# Nanobody variants against a *Neisseria animalis* adhesin protein

The target is the surface-adhesin protein E-like domain-containing protein of *Neisseria animalis*.

Target sequence: MLSGKPAAPRGDWIQATDGTYVKKSSVYLLKNGRRTAQLMKVYGHSKMYDNNGATYRYAVFETEFDCLSWNRQRKLDATALSAPEYTAENIVGKLPFSKEWDSYREGSIGDYQWRAVCRL

Starting nanobody, numbered sequentially like the target: QVQLQESGGGLVQAGGSLRLSCAASGSTFNINIWGWYRQAPGKEREFVAGISWRGYTGYADSVKGRFTISRDNAKNTVYLQMNSLKPEDTAVYYCAVDKLVRYPSGTPVPILYDYWGQGTQVTVSS

Predicted complex (target, then binder):
């Protein structure tokens, strides 16, 4: 009966662009100018998980950024969530992802994410 | 590009049945999930039912046992059989697909793109 708008993530999440957030406390400096961070996507509607028919509205990505190179990043993990808190109760399942490096154009979603992570 | 065309909506009395159809055309080879959503006036668009390319199905709690999603791969069409309809089911019903795409390197990557139909009105009278 009731449908509600998805809650934005709370705490130290900063909005990188519409529906996409970076967790400030998750930013970790690696060697060679690399950083990792947790990113969240908040979907405008529920999505079906393709392995079991459950639904999710959030995804969290562990992402690595190359802060010394041209706007490069790659995913290290991807998890579907039914609510924004990363707890066992909210985990719907793993999402497929590629660990290949990608480059992003100025002004793109990836560029805003890179700026939010690499300029902290 | 994927184009989606819904059909089968209309006016029906409570307790009745309707079957919605959604035909897909264009680049359909990498559709991951077919979904039906609905939106009543003043409400958020909500998930109703989905079917994956592997055949898994999912339903909103409010429609379980009454609605059935099915797929005809030969016609690139999904159906929503809606039985025991209630006035609360009154809404515009939208077909949507979610595609997997590949990175330029050829790696199959879930860059999930949502494509939507224009919607079909279902009205359930008491």
């Amino acid at each position: 009966m009731l449908s509600g708008k998805p809650a934005a993530p709370r705490g130290d999440w900063i909005q990188a662009t519409d529906g996409t957030y970076v967790k400030k406390s998750s930013v970790y400096l690696l060697k060679n100018g690399r950083r990792t961070a947790q990113l969240m996507k908040v979907y405008g509607h529920s999505k079906m998980y393709d392995n079991n028919g459950a639904t999710y509205r959030y995804a969290v990505f562990e992402t690595e950024f190359d802060c010394l190179s041209w706007n490069r990043q790659r995913k290290l993990d991807a998890t579907a969530l039914s609510a924004p808190e990363y707890t066992a109760e909210n985990i719907v399942g793993k999402l497929p992802f590629s660990k290949e490096w990608d480059s992003y154009r100025e002004g793109s979603i990836g560029d805003y994410q890179w700026r939010a992570v690499c300029r902290l | 590009q994927v184009q989606l065309q819904e059909s089968g909506g209309g006016l029906v009395q409570a307790g009745g049945s309707l079957r919605l159809s959604c035909a897909a055309s264009g680049s359909t080879f990498n559709i991951n999930i077919w979904g039906w959503y609905r939106q009543a006036p003043g409400k958020e668009r909500e998930f109703v039912a989905g079917i994956s390319w592997r055949g898994y199905t999912g339903y909103a709690d409010s429609v379980k046992g009454r609605f059935t999603i099915s797929r005809d791969n030969a016609k690139n069409t999904v159906y929503l059989q809606m039985n025991s309809l209630k006035p609360e089911d009154t809404a515009v019903y939208y077909c949507a697909v979610d595609k997997l795409v590949r990175y330029p390197s050829g790696t199959p990557v879930p860059i999930l793109y949502d494509y939507w139909g224009q919607g079909t009105q279902v009205t359930v009278s008491s």

All structures and changes in binding are a computational model's predictions, not measurements.

## 1. Gly50→Leu + Ser105→Tyr

This variant ranks far lower than the starting design, the initial reference. Originally, Gly50 in CDR2 grazes target Met48, and Ser105 in CDR3 hydrogen-bonds to target Glu100. With both enlarged, the model cannot place the binder reliably. Crowding is plausible, but the pair does not reveal which change is responsible.

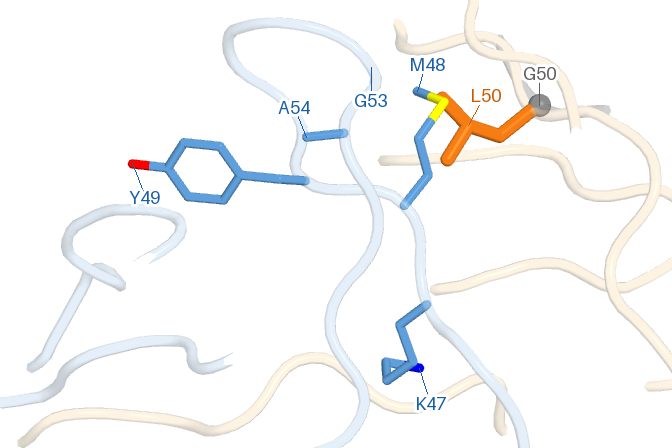
Gly50→Leu, overlaid on the reference pose near target Lys47, Met48 and Tyr49, with the old side chain gray, the new one orange and target residues blue. Only one of the repeated predictions is pictured each time, with dashes for its possible hydrogen bonds; some don't hold up in repeat predictions, and the text doesn't count them.

## 2. Ile33→Arg

The predicted effect is strongly negative. Ile33 in CDR1 rests against target Met48 and Asp50, whereas the arginine variant has no dependable docked structure. Although arginine could in principle pair with that aspartate, it is probably too long and polar for a spot beside methionine.

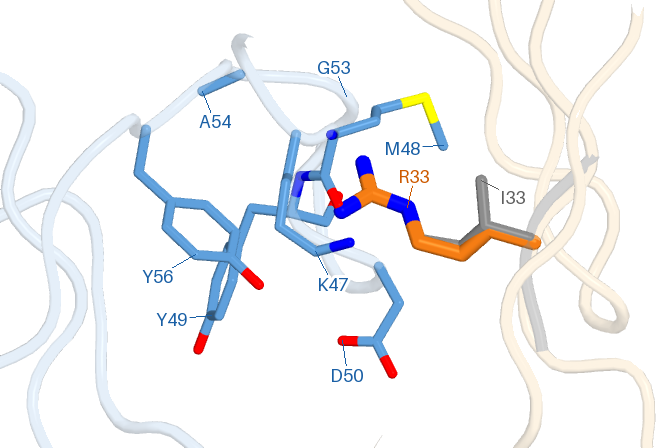
Ile33→Arg, overlaid on the reference pose near target Met48, Tyr49 and Asp50.

## 3. Leu112→Asp

This change is predicted to be helpful. Leu112 in CDR3 only skims target Tyr43, Lys47 and Tyr56, while aspartate lies against target Lys41 and forms a salt bridge with it. Binder Val109 also gains contact with target Pro96. The benefit likely comes from trading an underused hydrophobic side chain for a complementary charge. The variant becomes the reference.

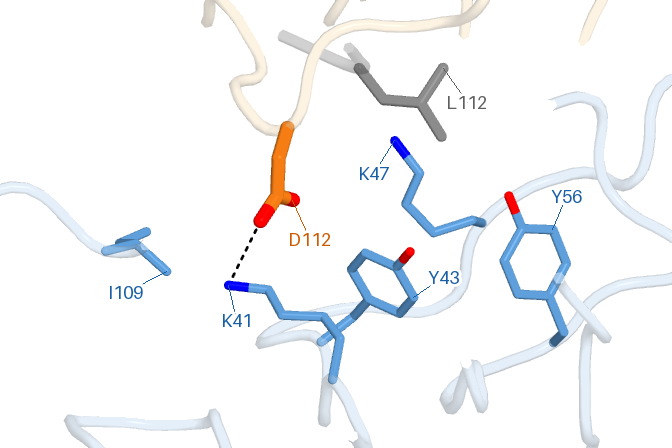
Leu112→Asp, with target Lys41, Tyr43, Lys47 and Tyr56.

## 4. Gly50→Ile

On its own, this change ranks far below the reference. Glycine's slight contact with target Met48 gives way to a complex the model cannot settle on. Leucine and isoleucine have now both accompanied this result, suggesting that binder position 50 lacks room for a bulky branched side chain.

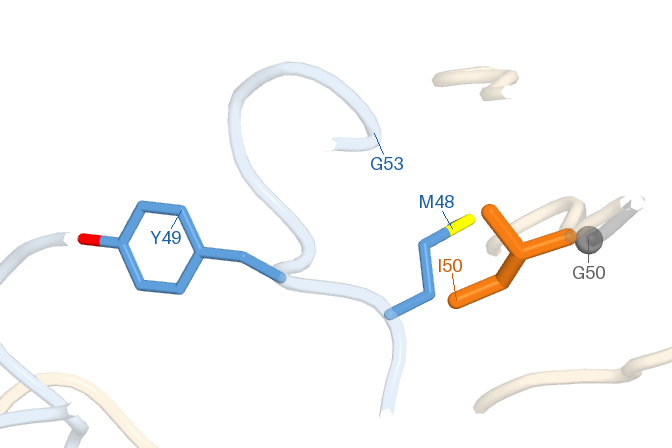
Gly50→Ile, overlaid on the reference pose near target Met48, Tyr49 and Gly53.

## 5. Arg54→Lys + Pro110→Leu

Together, these changes have a positive predicted effect. In CDR2, Arg54 has no lasting target contact, and lysine just reaches target Asp50. In CDR3, Pro110 sits against target Pro96, whereas leucine brushes target Tyr56, Leu95 and Pro96. Binder Thr107 gains contact with target Ser98 as binder Val109 loses target Pro96.

Lysine suits an acidic neighbor and leucine a hydrophobic patch, but the contacts are light and neither change can take the credit alone. Both are carried into the new reference.

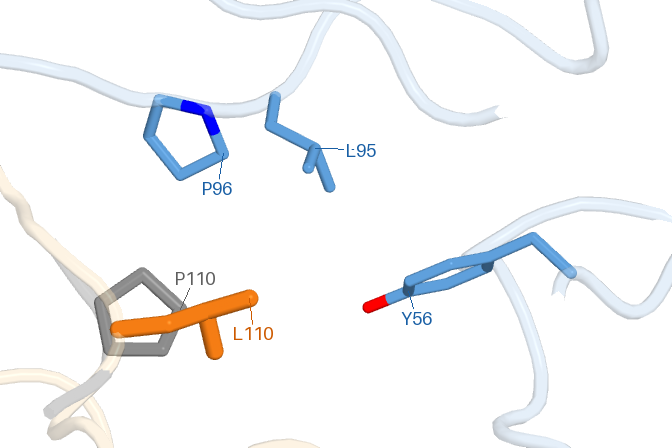
Pro110→Leu, with target Tyr56, Leu95 and Pro96.

## 6. Gly58→Ala + Leu100→Phe

The pair is predicted to be harmful. Alanine firms up the faint contact of CDR2 Gly58 with target Met48 and Gly53, while phenylalanine loses the marginal contact of CDR3 Leu100 with target Pro96. Binder Ser52 gains a hydrogen bond to the backbone of target Asp50, but binder Asp114 no longer nestles against target His45. These mixed shifts identify no single cause.

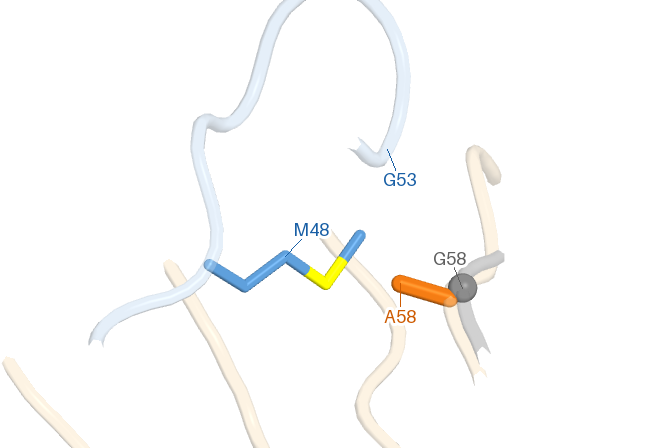
Gly58→Ala, with target Met48 and Gly53.

## 7. Ile33→Val

The variant ranks higher than the reference and replaces it. Valine keeps isoleucine's contacts with target Met48 and Asp50 despite being one carbon smaller. Nearby, binder Asn32 now meets target Asp50, binder Ser52 hydrogen-bonds to that residue's backbone, and binder Tyr56 reaches target Asn52. A compact side chain may let CDR1 and CDR2 settle closer to this target loop, which also fits the poor result with arginine.

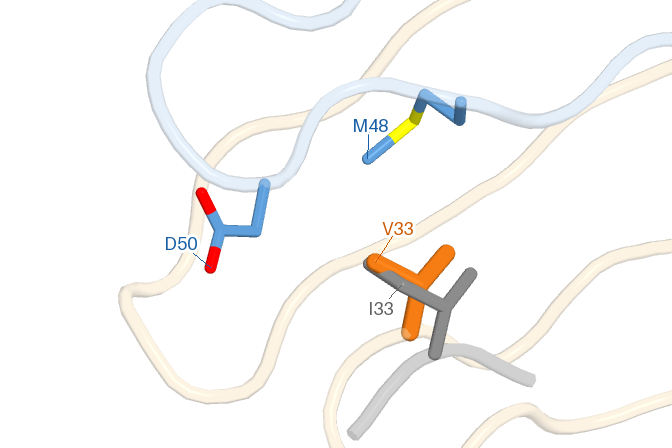
Ile33→Val, with target Met48 and Asp50.

## 8. Tyr56→Ala + Tyr113→Ile

These changes are predicted to be harmless, with no clear gain, so the reference stands. At binder position 56 in CDR2, alanine contacts target Asn51 and Asn52 as tyrosine does, and binder Lys54 gains close contact with target Asp50. Neither residue at CDR3 position 113 engages the target consistently. Both rings appear dispensable.

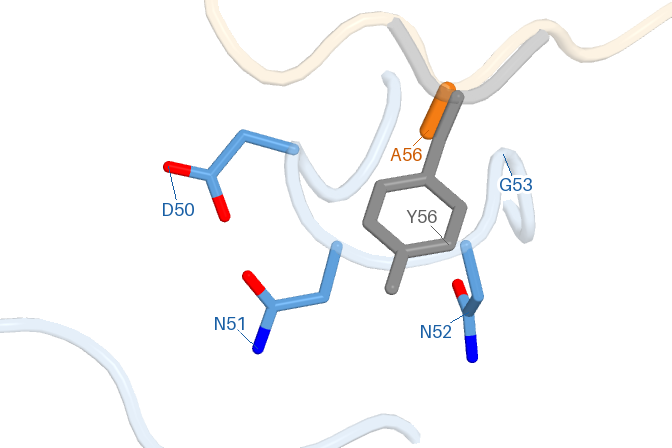
Tyr56→Ala, with target Asp50, Asn51, Asn52 and Gly53.

## 9. Tyr56→Ala

Alone, this change ranks about level with the reference and is not kept. Contacts with target Asn51 and Asn52 again survive. Binder Lys54 leans on target Asp50, and the backbone of binder Ser105 gains a hydrogen bond to target Glu100, without net benefit. The asparagines may simply need a nearby surface, which alanine can supply.

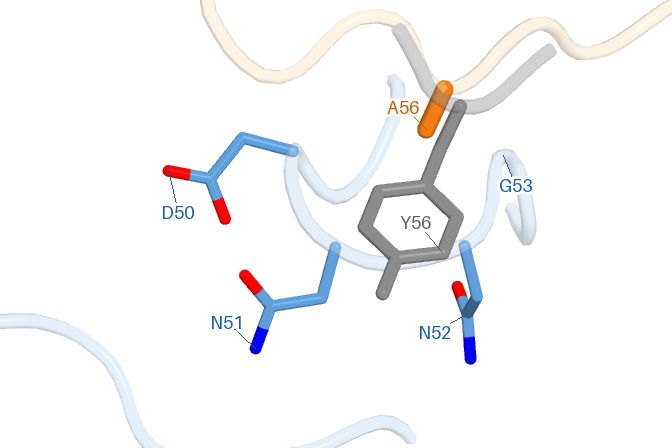
Tyr56→Ala as a single change, with target Asp50, Asn51, Asn52 and Gly53.

## 10. Gly58→Ala + Leu110→Phe

A large negative effect is predicted. Ala58 again presses on target Met48 and Gly53. Phe110 rests on target Pro96 but gives up leucine's light touch on target Tyr56 and Leu95. Binder Lys54 loses the salt bridge it makes with target Asp50 in the reference, and binder Thr107 leaves target Ser98.

A new hydrogen bond from binder Asn32 to target Asp50 and a salt bridge from binder Glu44 to target Arg57 do not compensate. Added bulk may shift the binder. Ala58 appears in this variant and variant 6, but is never tested alone.

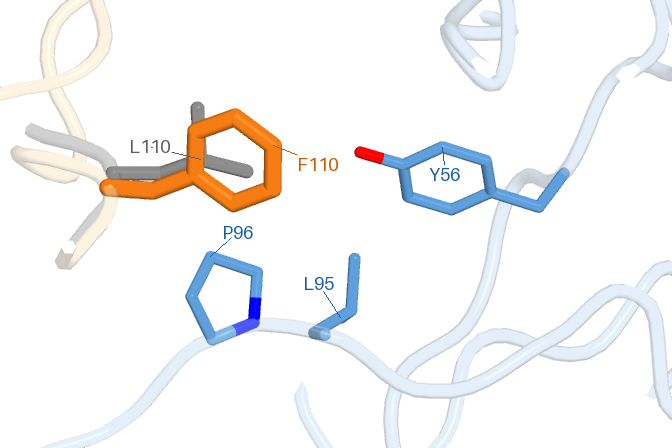
Leu110→Phe, with target Tyr56, Leu95 and Pro96.

## 11. Tyr103→Phe + Asp114→Glu

This CDR3 variant ranks lower. Tyr103 lies along target Ser98, Glu100 and Asp102 and hydrogen-bonds to Asp102. Phenylalanine, lacking the hydroxyl, keeps only Ser98 and Glu100. Glu114 preserves aspartate's hydrogen bond and contact with target His45 and its salt bridge to target Lys47.

Elsewhere, binder Glu44 pairs with target Arg57, while binder Lys54 loses its bridge to target Asp50. The missing hydroxyl is a likely cost, though the longer acid may also contribute.

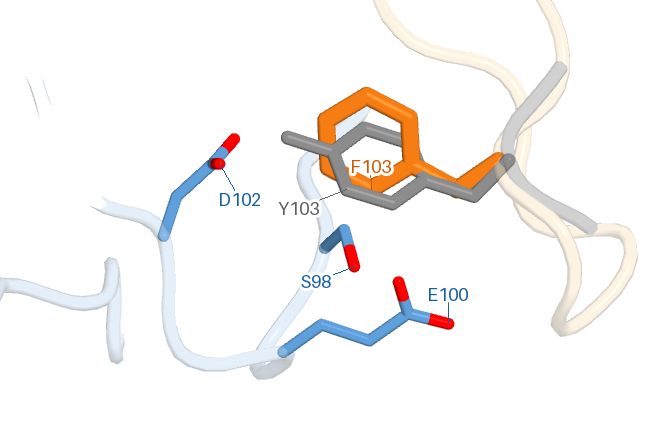
Tyr103→Phe, with target Ser98, Glu100 and Asp102.

## 12. Lys54→Glu + Tyr103→Ile

The model predicts this combination to be harmful. Glu54 loses lysine's salt bridge to target Asp50, which may now repel it. Ile103 retains only target Glu100 among tyrosine's partners. Binder Tyr56 also leaves target Asn52 and binder Val109 leaves target Ser98, although binder Asn32 gains a hydrogen bond to target Asp50. Each change removes a polar interaction, so either could explain the decline.

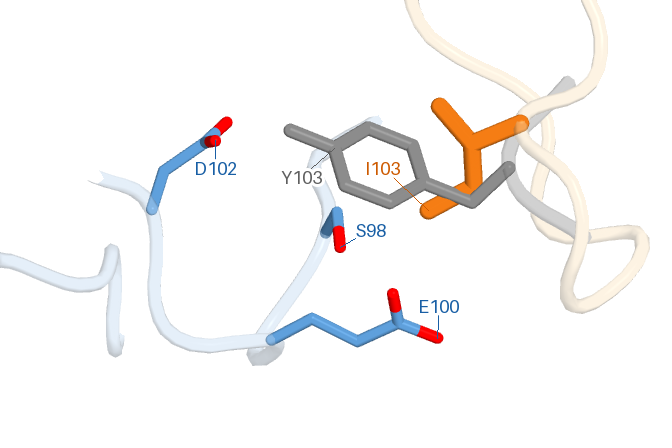
Tyr103→Ile, with target Ser98, Glu100 and Asp102.

## 13. Pro108→Leu

The predicted effect is neutral, and the change is not adopted. Both residues at this CDR3 position only graze target Pro96 and Phe97, and an added hydrogen bond from the backbone of binder Ser105 to target Glu100 brings no clear advantage. The position seems too peripheral for leucine to bury much more surface.

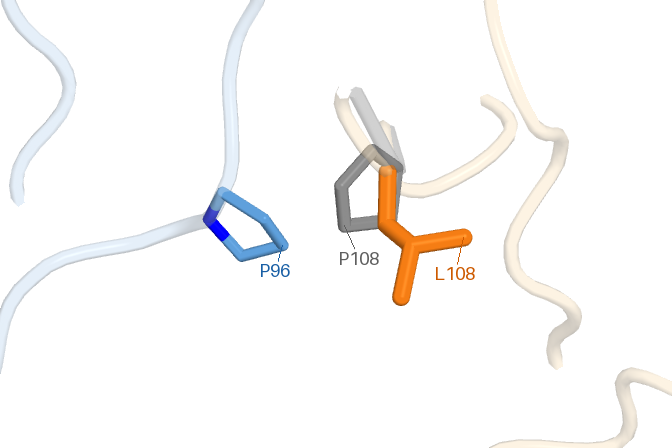
Pro108→Leu, with target Pro96.

## 14. Tyr113→Ile

This variant ranks about the same as the reference, which is retained. Neither tyrosine nor isoleucine holds a contact with the target. As variant 8 suggests, binder position 113 appears tolerant even though it lies between two salt-bridging aspartates.

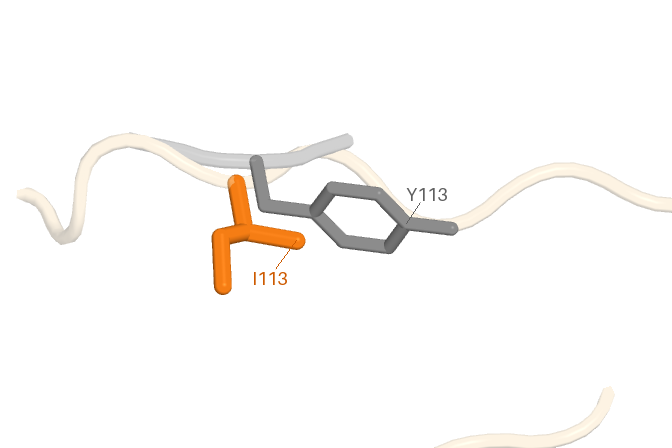
Tyr113→Ile, with no target residue close enough to be drawn.

## 15. Trp34→Met

Here the predicted effect is negative. Neither residue at this CDR1 position makes stable contact with the target, so direct contacts do not explain the result. Binder Lys54 loses its salt bridge to target Asp50, while binder Asn32 gains a hydrogen bond to it. Tryptophan may support the binding loops from within the nanobody.

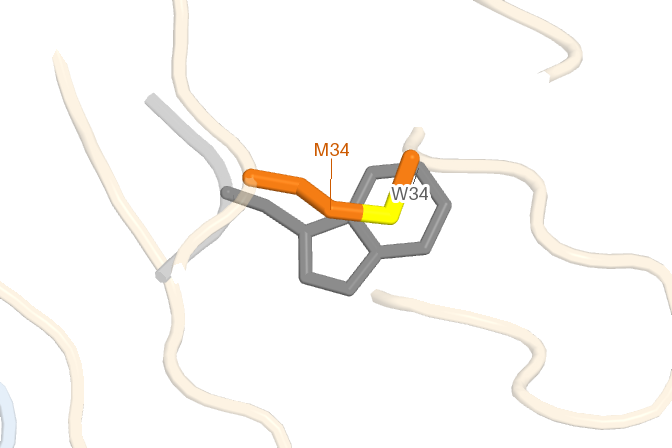
Trp34→Met, with no target residue near enough to be shown.

## 16. Ser52→Leu

This change is predicted to be very harmful. Ser52 in CDR2 fits against target Asp50 and hydrogen-bonds to its backbone, while the leucine variant yields no trustworthy binding arrangement. Leucine has no hydroxyl and is probably too large for this close polar contact.

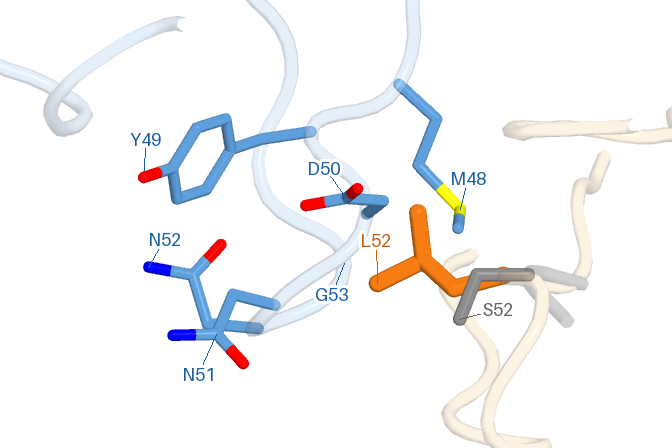
Ser52→Leu, overlaid on the reference pose near target Asp50, Asn51 and Asn52.

## Final design

Variant 7 is the best overall, carrying Ile33→Val + Arg54→Lys + Pro110→Leu + Leu112→Asp. It ranks far higher than the starting design, and its interface is predicted with confidence.

Final sequence: QVQLQESGGGLVQAGGSLRLSCAASGSTFNINVWGWYRQAPGKEREFVAGISWKGYTGYADSVKGRFTISRDNAKNTVYLQMNSLKPEDTAVYYCAVDKLVRYPSGTPVLIDYDYWGQGTQVTVSS

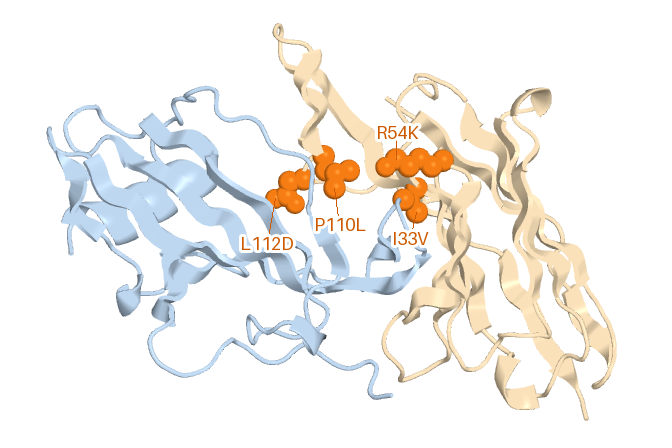
The whole final complex, with the target pale blue, the binder pale orange and side chains that differ from the start as orange spheres.

## What the target wants from a binder

Around target Met48 and Asp50, the predictions favor small binder side chains: valine at 33, glycine at 50 and serine at 52. Binder Lys54 offers target Asp50 a complementary charge. The target's basic residues favor acids, with binder Asp112 meeting Lys41, and binder Asp98 and Asp114 meeting Lys47.

CDR3 also covers the target loop from Leu95 to Asp102. The best design uses binder Tyr103 and Ser105 to hydrogen-bond to its acids, with Thr107, Val109 and, lightly, Leu110 alongside. In the framework, binder Tyr37 and Trp116 contact target His45, and Phe47 contacts target Met48 and Thr55, though none of these is varied.

Binder positions 56, 108 and 113 tolerate the changes tried. The predictions argue against arginine at 33, bulky residues at 50 or 52, and replacing Trp34 with methionine. On the weaker evidence of paired changes, they also disfavor an acid at 54, alanine at 58, phenylalanine at 110 and loss of the Tyr103 hydroxyl.